The target is a DUF7674 domain-containing protein from Pseudomonadota, where "DUF" marks a domain of unknown function. Its sequence, which may be one domain of a longer protein, is: METSCREFIDVLIQHSSRMRAVYHETVDYWSPDAPPATTLFAELGDKIAEDSGAEKNGINSEVFRLIEAAMTSGNDKLVTAVATGLIEAIAARISEDEQMRQRILPRLGEQSRKHLDAWLAG

The binder is a 65-residue minibinder, and the first parent sequence is: MKLTPAEYFLKAFKIFFKRKLPLIKRRANKIRKANPGLSEEEVIKAALDWFLKKYPPAIPQLAEP

Predicted complex (target, then binder):
């Protein structure tokens, strides 16, 4: 996995036990191979979407700030993994659930929201 | 049991493609509406061509474990 993607994942799982659980489940599924970065990021996006509306969940505002920091990082490989993996997984989930959409949209940063809106329109 | 490079790519691509099916279907519907003279095969081909052009940075990354 590309270094910036690895570093992003390491920081993310330090901030969320739920993200750490998804990371380990995905790694176990692909073992002994490493999971593709876009696949791992998509699994994280799925979990973020599922948990964002839950009362007292392990997904906090720091996770959304980290996502937006990655989107604004200028690192093409990291931006691709976050955008096409993580954000598009969120977009797919909210396209089927209006209540989830209303809970998640206000939490996304500007670049994240821009990519998500473009994906939903495409 | 470690996958060959071809097996790894196929596993990764199937998962990636399945996740993007709603996008591809939505694009096909737009093409069909805008081009009522196209056959269903032509519509599907155009949507798939669009999809492959949209994701060139992500698709090569699927080959990297």
């Amino acid at each position: 996995m590309e270094t910036s993607c690895r570093e992003f994942i390491d920081v993310l799982i330090q901030h969320s036990s739920r993200m750490r659980a998804v990371y380990h489940e995905t790694v176990d599924y692909w073992s002994p191979d490493a999971p593709p970065a876009t696949t791992l990021f998509a699994e994280l996006g799925d979990k973020i979407a599922e948990d964002s509306g839950a009362e007292k969940n392990g997904i906090n505002s720091e996770v959304f700030r980290l996502i937006e920091a990655a989107m604004t990082s200028g690192n093409d490989k990291l931006v691709t993994a976050v955008a096409t993996g993580l954000i598009e997984a969120i977009a797919a989930r909210i396209s089927e659930d209006e209540q989830m959409r209303q809970r998640i949209l206000p939490r996304l940063g500007e670049q994240s929201r821009k990519h998500l809106d473009a994906w939903l329109a495409g | 049991m470690k996958l060959t490079p071809a097996e790894y790519f196929l596993k990764a691509f199937k998962i990636f493609f399945k996740r993007k099916l709603p996008l591809i279907k939505r694009r096909a519907n737009k093409i069909r509406k805008a081009n009522p003279g196209l056959s269903e095969e032509e519509v599907i081909k155009a949507a798939l061509d669009w999809f492959l052009k949209k994701y060139p940075p992500a698709i090569p990354q699927l080959a990297e474990p």

No binding experiment stands behind what follows: the structures and the effects of mutations are all computed by a prediction model.

The target site combines a greasy, aromatic stretch (Tyr29, Trp30, Pro32 to Pro36), a helix face with small and acidic residues (Thr38, Ala42, Glu43, Asp46), a second face around Lys77, Thr80, Thr84 and Glu88, and the chain segment Trp119 to Gly122. In the starting model, the binder's long first helix covers much of this. Its Tyr8 and Ile15 pack on Trp30, Arg19 forms salt bridges with Glu43 and Asp46, Lys20 does so with Glu88, and Arg26 and Lys30 hydrogen-bond to backbone near Trp119 to Ala121. A mutant predicted to improve on the parent sequence replaces it; otherwise the parent stays.

The first mutant combines leucine 3 to phenylalanine, arginine 26 to leucine and glutamine 61 to threonine. Leu3 packs on target Asp33 and bonds to it through its backbone, Arg26 holds the backbone of Trp119 and Leu120, and Gln61 lies loosely near Thr38, Lys77 and Thr80. Binding to the target under these mutations is predicted to be impaired. Phe3 now packs on Trp30, but Leu26 keeps only its packing on Leu120, and the whole pose shifts. Leucine's nonpolar side chain cannot replace arginine's hydrogen bonds, a likely part of the loss.

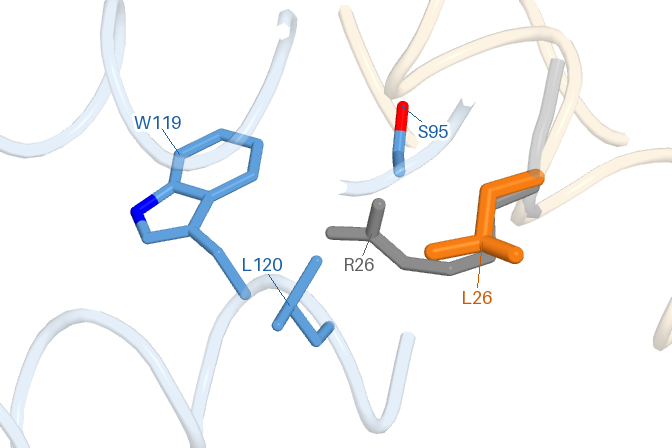
Arginine 26 to leucine, with the old side chain in gray, the new one in orange and target residues Ser95, Trp119 and Leu120 in blue. Each close-up shows one of several predicted models, with close polar atoms joined by dashes; the description keeps to bonds found in a majority of the models.

Next come proline 57 to histidine, proline 60 to phenylalanine and leucine 62 to proline, all in the binder's last helix. Pro57 and Leu62 touch the target only lightly, and Pro60 not at all. The triple mutant yields a binder that, compared to the parent sequence, is predicted to grip the target more firmly, and it becomes the new parent. Phe60 brushes Pro36, Pro62 lies along Met1 and Ala34 to Ala37, and nearby binder backbone bonds to Pro35 and Thr38. Nonpolar side chains suit this proline-rich stretch, though the mutations cannot be ranked individually.

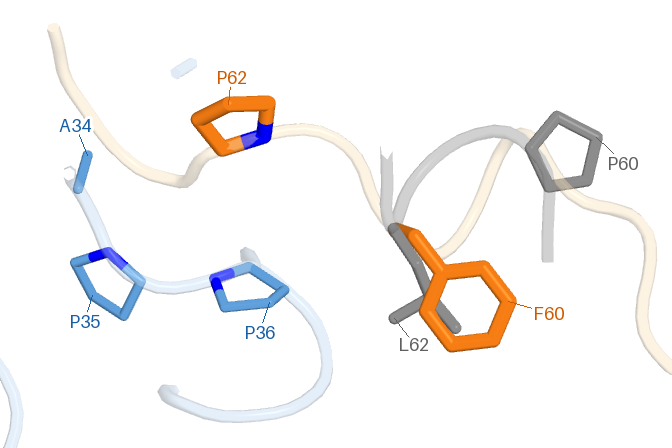
Leucine 62 to proline and proline 60 to phenylalanine, near target residues Ala34, Pro35 and Pro36.

The third mutant carries tyrosine 8 to arginine, histidine 57 to aspartate and proline 62 back to leucine. Tyr8 packs on Trp30, Asp33 and Pro36 and bonds to the backbone of Ala34; His57 has no steady contact. For this variant, the interface with the target is predicted to bind better, and it too becomes the parent. Arg8 gives up Trp30 but keeps the other contacts, while Gln61 gains a hydrogen bond to Thr38. A positive charge beside Asp33 is a plausible benefit, although three changes arrive together.

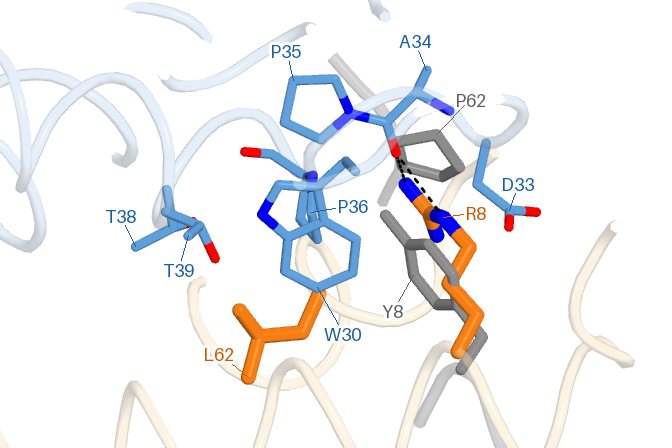
Tyrosine 8 to arginine and proline 62 to leucine, with target residues including Trp30, Asp33, Pro36 and Thr38.

Now alanine 12 becomes leucine, lysine 30 arginine and glutamate 64 lysine. Ala12 grazes Trp30, Pro36 and Thr39, Lys30 bonds to the backbone of Ala121 and Gly122, and Glu64 forms a salt bridge with Lys77. Binding under these mutations is predicted to be severely impaired. The model settles on no trustworthy pose, so there are no new contacts to read. Lysine 64 would set like charges against each other at Lys77, one possible cause.

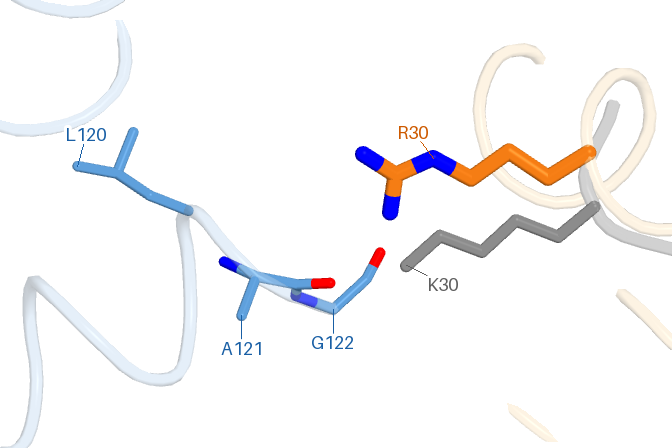
Lysine 30 to arginine, near target residues Leu120, Ala121 and Gly122.

The next mutant has methionine 1 to glutamate, leucine 3 to tryptophan and arginine 26 to lysine. In the parent, Met1 grazes Pro32, Leu3 holds Asp33, and Arg26 bonds to the backbone of Trp119 and Gly122. The mutant is predicted to grip the target far less firmly than the parent sequence. Glu1 lies close to Asp33, where like charges should repel. Trp3 moves onto Trp30 without the bond to Asp33, and Lys26 reaches only the backbone of Leu120.

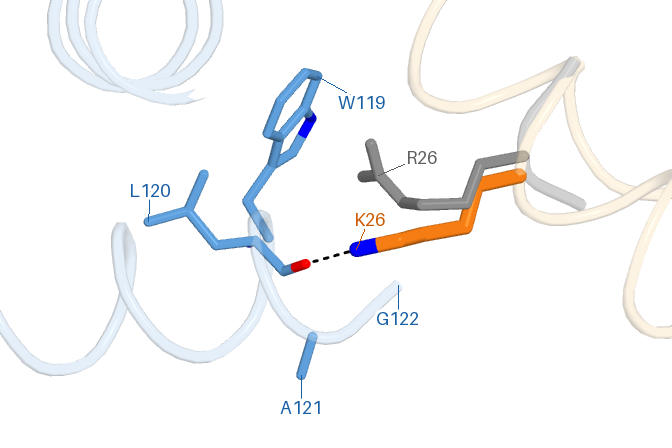
Arginine 26 to lysine, near target residues Trp119, Leu120, Ala121 and Gly122.

Here the mutations are phenylalanine 16 to lysine, lysine 30 to glutamate and leucine 62 to asparagine. Phe16 packs on Thr38, Lys30 holds the backbone of Ala121 and Gly122, and Leu62 brushes Pro36, Thr38 and Thr39. For this variant, the interface is predicted to bind far worse. With no reliable pose, the cause stays open, but two nonpolar side chains become polar and one charge is reversed.

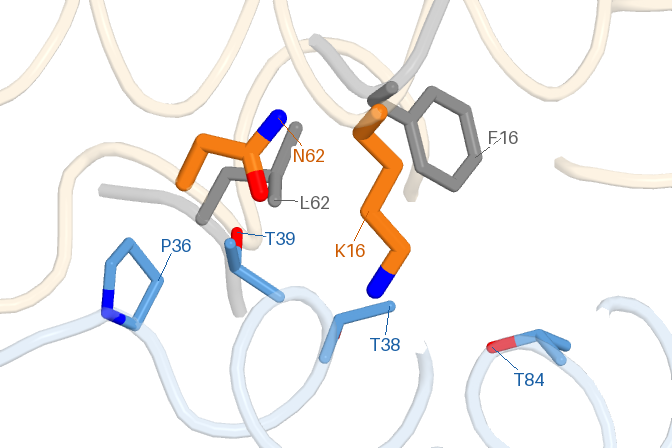
Leucine 62 to asparagine and phenylalanine 16 to lysine, near target residues Pro36, Thr38, Thr39 and Thr84.

Leucine 3 to glutamine, glutamine 61 to leucine and leucine 62 to tyrosine follow. Gln61 in the parent bonds to Thr38 and the backbone of Lys77 and packs on Thr80. Binding is predicted to be strongly impaired, even though new contacts appear: Gln3 bonds to Asp33 and the backbone of Trp30, and Tyr62 packs on Thr38, Thr39 and Ala42. The pose shifts, Arg8 leaves Asp33 and Arg19 leaves Ala42. Tyrosine's extra bulk may contribute to that shift.

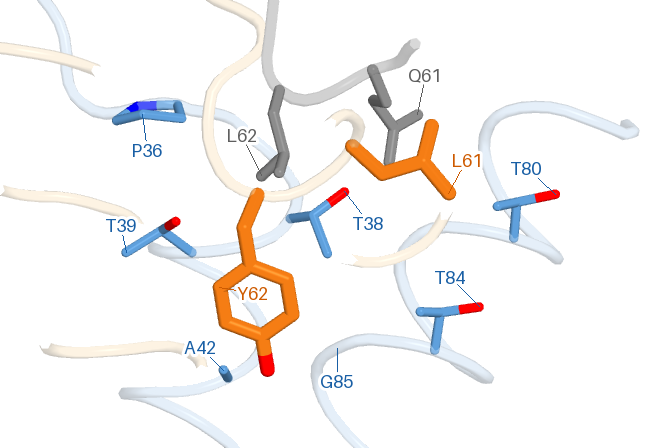
Glutamine 61 to leucine and leucine 62 to tyrosine, with target residues including Thr38, Thr39, Ala42 and Thr80.

Next, lysine 11 becomes arginine, leucine 23 arginine and glutamine 61 glutamate. Lys11 packs on Tyr29 and Trp30, and Leu23 on Trp119 and Gly122. This mutant is predicted to grip the target less firmly than the parent sequence. Arg11 and Arg23 keep their packing, and Arg23 adds a bond to the backbone of Gly122. Glu61 still bonds to Thr38 but loses Lys77 and Thr80. The contacts offer no clear culprit.

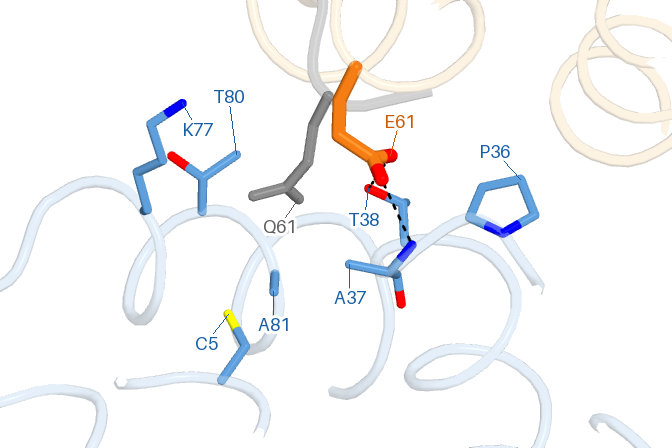
Glutamine 61 to glutamate, with target residues including Pro36, Ala37, Thr38 and Lys77.

Arginine 8 to methionine, alanine 12 to lysine and lysine 30 to glutamine come next, touching the Asp33 region, the Trp30 region and the Ala121 backbone respectively. For this variant, the interface is predicted to bind far worse, again without a dependable pose. Methionine has no charge to offer Asp33, which may matter here.

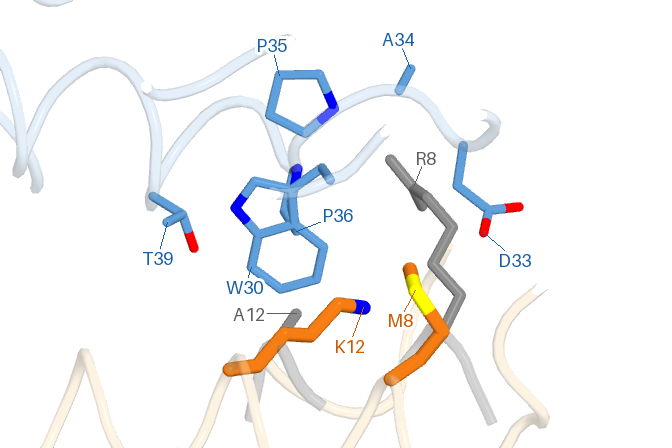
Arginine 8 to methionine and alanine 12 to lysine, with target residues including Trp30, Asp33, Pro36 and Thr39.

Another mutant pairs isoleucine 15 to aspartate with phenylalanine 16 to tryptophan and arginine 26 to glycine. Ile15 packs on Trp30, Phe16 on Thr38, and Arg26 on Leu120. Binding is predicted to be severely impaired, and no pose can be trusted. Aspartate puts a charge where a nonpolar side chain met an aromatic ring, and glycine has no side chain to bond with; either could hurt.

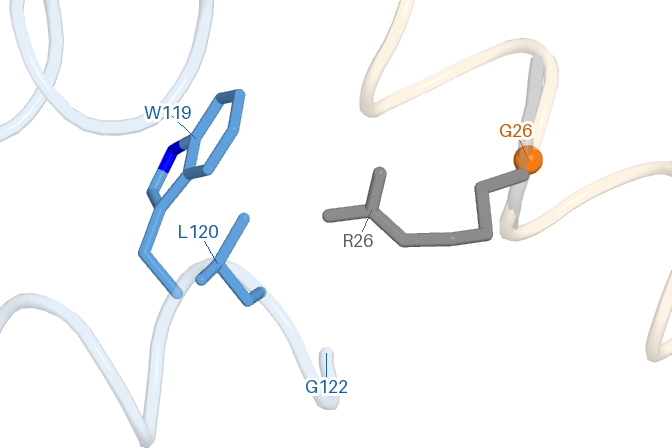
Arginine 26 to glycine, near target residues Trp119, Leu120 and Gly122.

Arginine 8 to valine, isoleucine 15 to leucine and lysine 20 to arginine are tested together. Lys20 forms a salt bridge with Glu88 and bonds to the backbone of Thr84. The mutant is predicted to grip the target much less firmly than the parent sequence, with no settled pose. Valine is short and uncharged beside Asp33, a likely weakness, while the other two swaps are conservative.

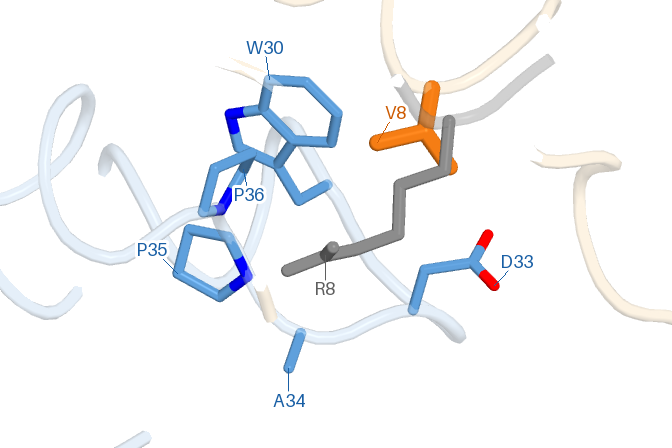
Arginine 8 to valine, with target residues including Trp30, Asp33, Ala34 and Pro36.

Then come leucine 3 to valine, lysine 11 to isoleucine and alanine 58 to asparagine; Ala58 packs on Thr84. For this variant, the interface is predicted to bind about as well, so the parent stays. Val3 loses its steady contacts and Ile11 only grazes Tyr29 and Trp30, but Asn58 bonds to Thr38 and Thr84, and Met1 packs on Tyr29 and Trp30. Gains and losses may offset each other, with polar asparagine suiting the two threonines.

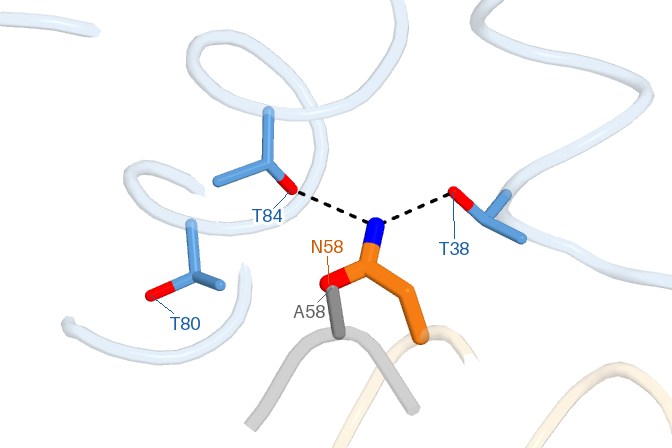
Alanine 58 to asparagine, near target residues Thr38, Thr80 and Thr84.

Leucine 3 to glutamate joins phenylalanine 60 to tyrosine, which starts from a light touch on Lys77, and glutamate 64 to aspartate. Binding is predicted to be impaired. None of the three new side chains makes a steady contact, and the salt bridge to Lys77 is gone. Aspartate is shorter than glutamate, which may explain that lost bridge.

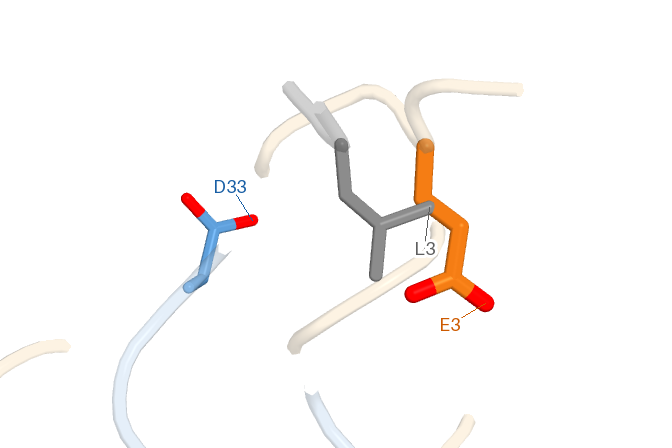
Leucine 3 to glutamate, near target residue Asp33.

The following mutant has arginine 8 to glutamate, arginine 19 to lysine and glutamate 64 to aspartate. Arg19 packs on Ala42 and bridges Glu43 and Asp46. The mutant is predicted to grip the target far less firmly than the parent sequence, and its pose is unreliable. Glutamate 8 would face Asp33 with a like charge, a plausible contributor.

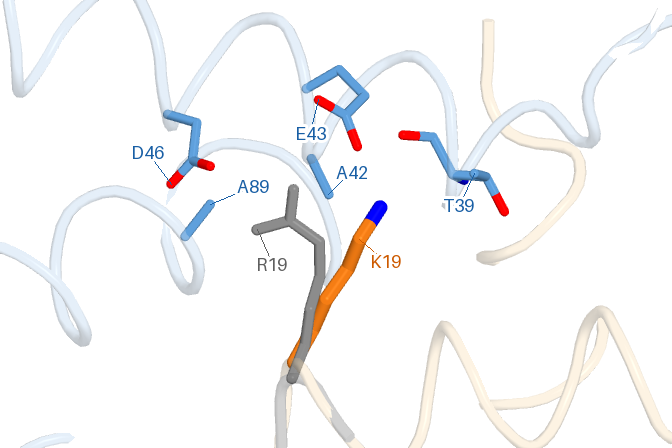
Arginine 19 to lysine, with target residues including Ala42, Glu43 and Asp46.

Leucine 23 to arginine and glutamine 61 to glutamate return, this time with proline 56 to serine, at a position without steady contact. For this variant, the interface is predicted to bind no differently, and the parent is kept. Arg23 again bonds to the backbone of Gly122, while Glu61 merely grazes Ala37 and Thr38. Since the earlier, weaker mutant with this pair also carried arginine 11, that change becomes a suspect there, though not a proven one.

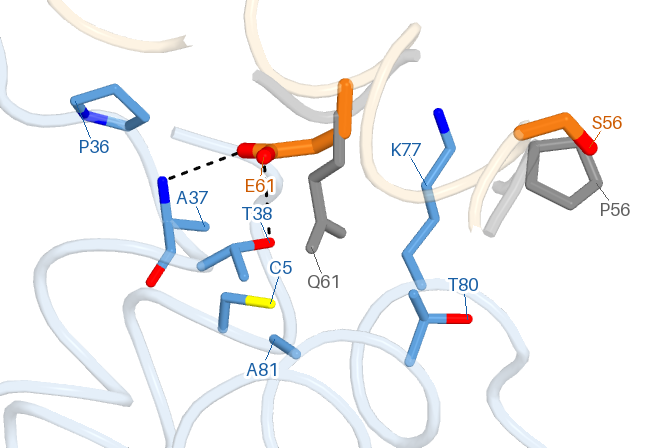
Glutamine 61 to glutamate and proline 56 to serine, with target residues including Ala37, Thr38, Lys77 and Thr80.

Tyrosine 55 to arginine, aspartate 57 to tryptophan and glutamine 61 to methionine come next. Tyr55 packs on Thr84 and Glu88 and bonds to Glu88 and Trp119; Asp57 grazes Thr80. Binding is predicted to be strongly impaired. Arg55 packs only on Trp119, Trp57 adds nothing steady, and Met61 keeps only Thr38. Methionine cannot replace glutamine's hydrogen bonds, which probably costs something.

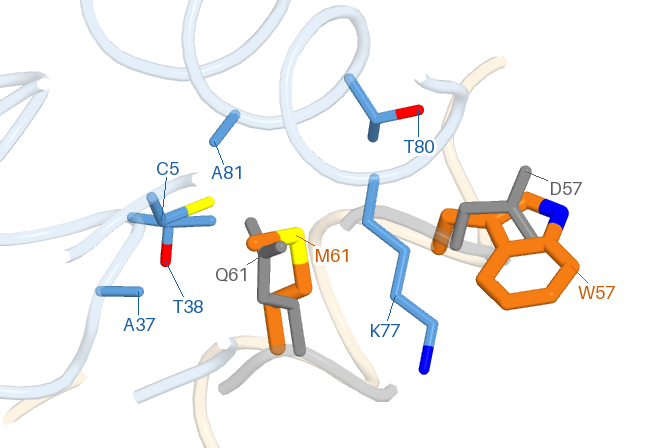
Glutamine 61 to methionine and aspartate 57 to tryptophan, with target residues including Thr38, Lys77 and Thr80.

Leucine 3 to arginine, arginine 26 to valine and glutamine 61 to asparagine form the next set. The mutant is predicted to grip the target far less firmly than the parent sequence. The pose shifts: Arg3 packs on Tyr29, Val26 only skims Leu120 to Gly122, and Asn61 touches nothing steadily. Arg8 gains a salt bridge with Asp33, yet that does not rescue the prediction. Valine's lack of polar groups is one likely loss.

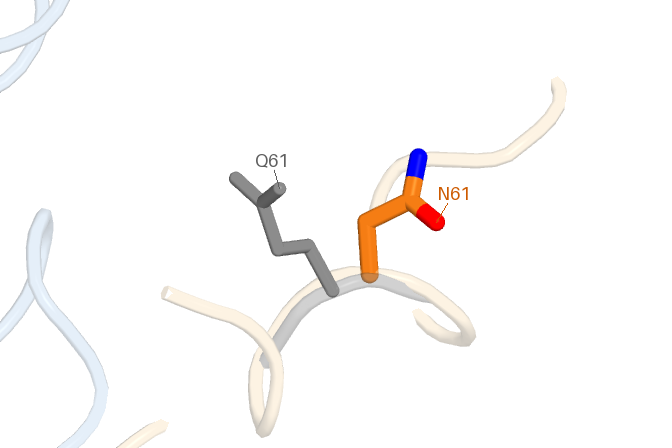
Glutamine 61 to asparagine, with no target residue close enough to be drawn.

Leucine 3 to alanine, phenylalanine 16 to serine and leucine 23 to tryptophan trim two nonpolar side chains and enlarge a third. For this variant, the interface is predicted to bind far worse, with no pose to interpret. Less nonpolar surface at positions 3 and 16 may be part of it.

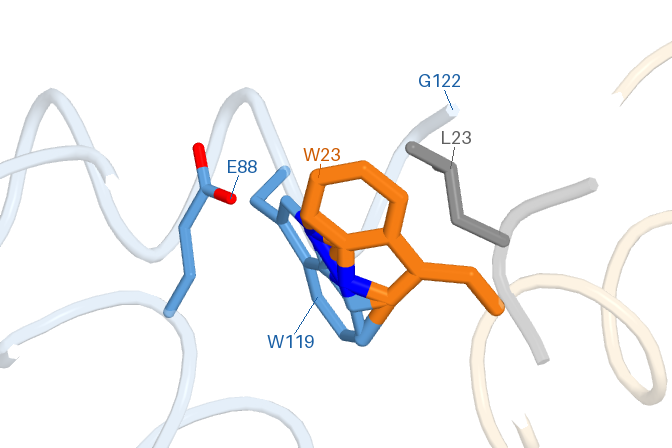
Leucine 23 to tryptophan, near target residues Glu88, Trp119 and Gly122.

Finally, methionine 1 to glutamate, leucine 3 to phenylalanine and lysine 20 to arginine are combined. Binding is predicted to be severely impaired. Arg20 keeps both of lysine's interactions and Phe3 keeps its backbone bond to Asp33, but Gln61 loses its bonds to Thr38 and Lys77. Glu1 again sits by Asp33, where its negative charge is unwelcome; the contacts explain little more.

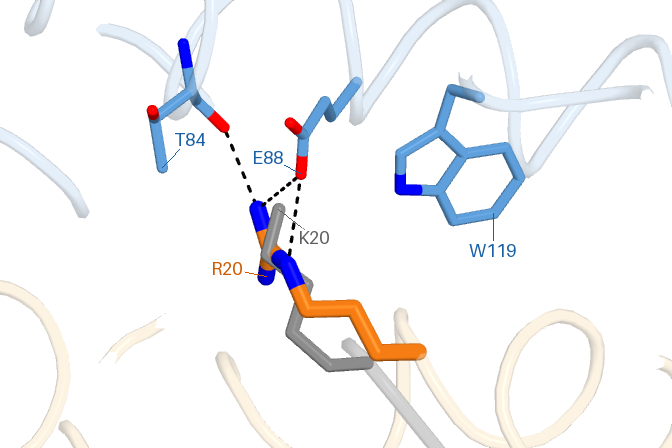
Lysine 20 to arginine, near target residues Thr84, Glu88 and Trp119.

The parent left standing is the third mutant, predicted to bind far better than the start, from which it differs by arginine 8, aspartate 57 and phenylalanine 60: MKLTPAERFLKAFKIFFKRKLPLIKRRANKIRKANPGLSEEEVIKAALDWFLKKYPDAIFQLAEP

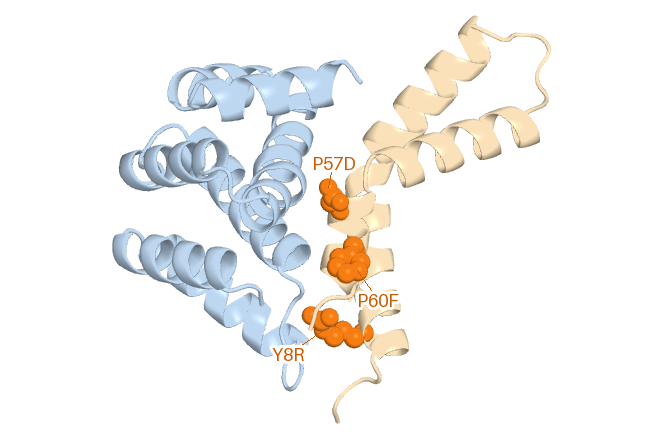
The whole final complex, with the target in pale blue, the binder in pale orange and the side chains that differ from the start as orange spheres.

The predictions favor a binder that answers this target's acidic residues with positive charge: arginine at 8 near Asp33, arginine at 19 for Glu43 and Asp46, and lysine at 20 for Glu88. Methionine, valine and glutamate at 8 all appear in much weaker mutants. Long basic side chains at 26 and 30 hold the backbone of Trp119 to Gly122, and every set that changes either one is predicted to be worse. Glutamate at 64 pairs with Lys77, and neither lysine nor aspartate proves a good substitute in the sets tried.

Nonpolar side chains fit at 15, against Trp30, and at 16, against Thr38. Leucine at 3 is never improved upon, though valine appears in a mutant that holds level. Position 23 accepts arginine in one such mutant, and 58 accepts asparagine in another. Gln61 serves best as a polar side chain reaching Thr38 and Lys77; glutamate is tolerated once. What to avoid is negative charge near Asp33, and trading the hydrogen bonds at 26 or 61 for purely nonpolar contact. Because the mutations always came in threes, these remain leanings rather than isolated effects.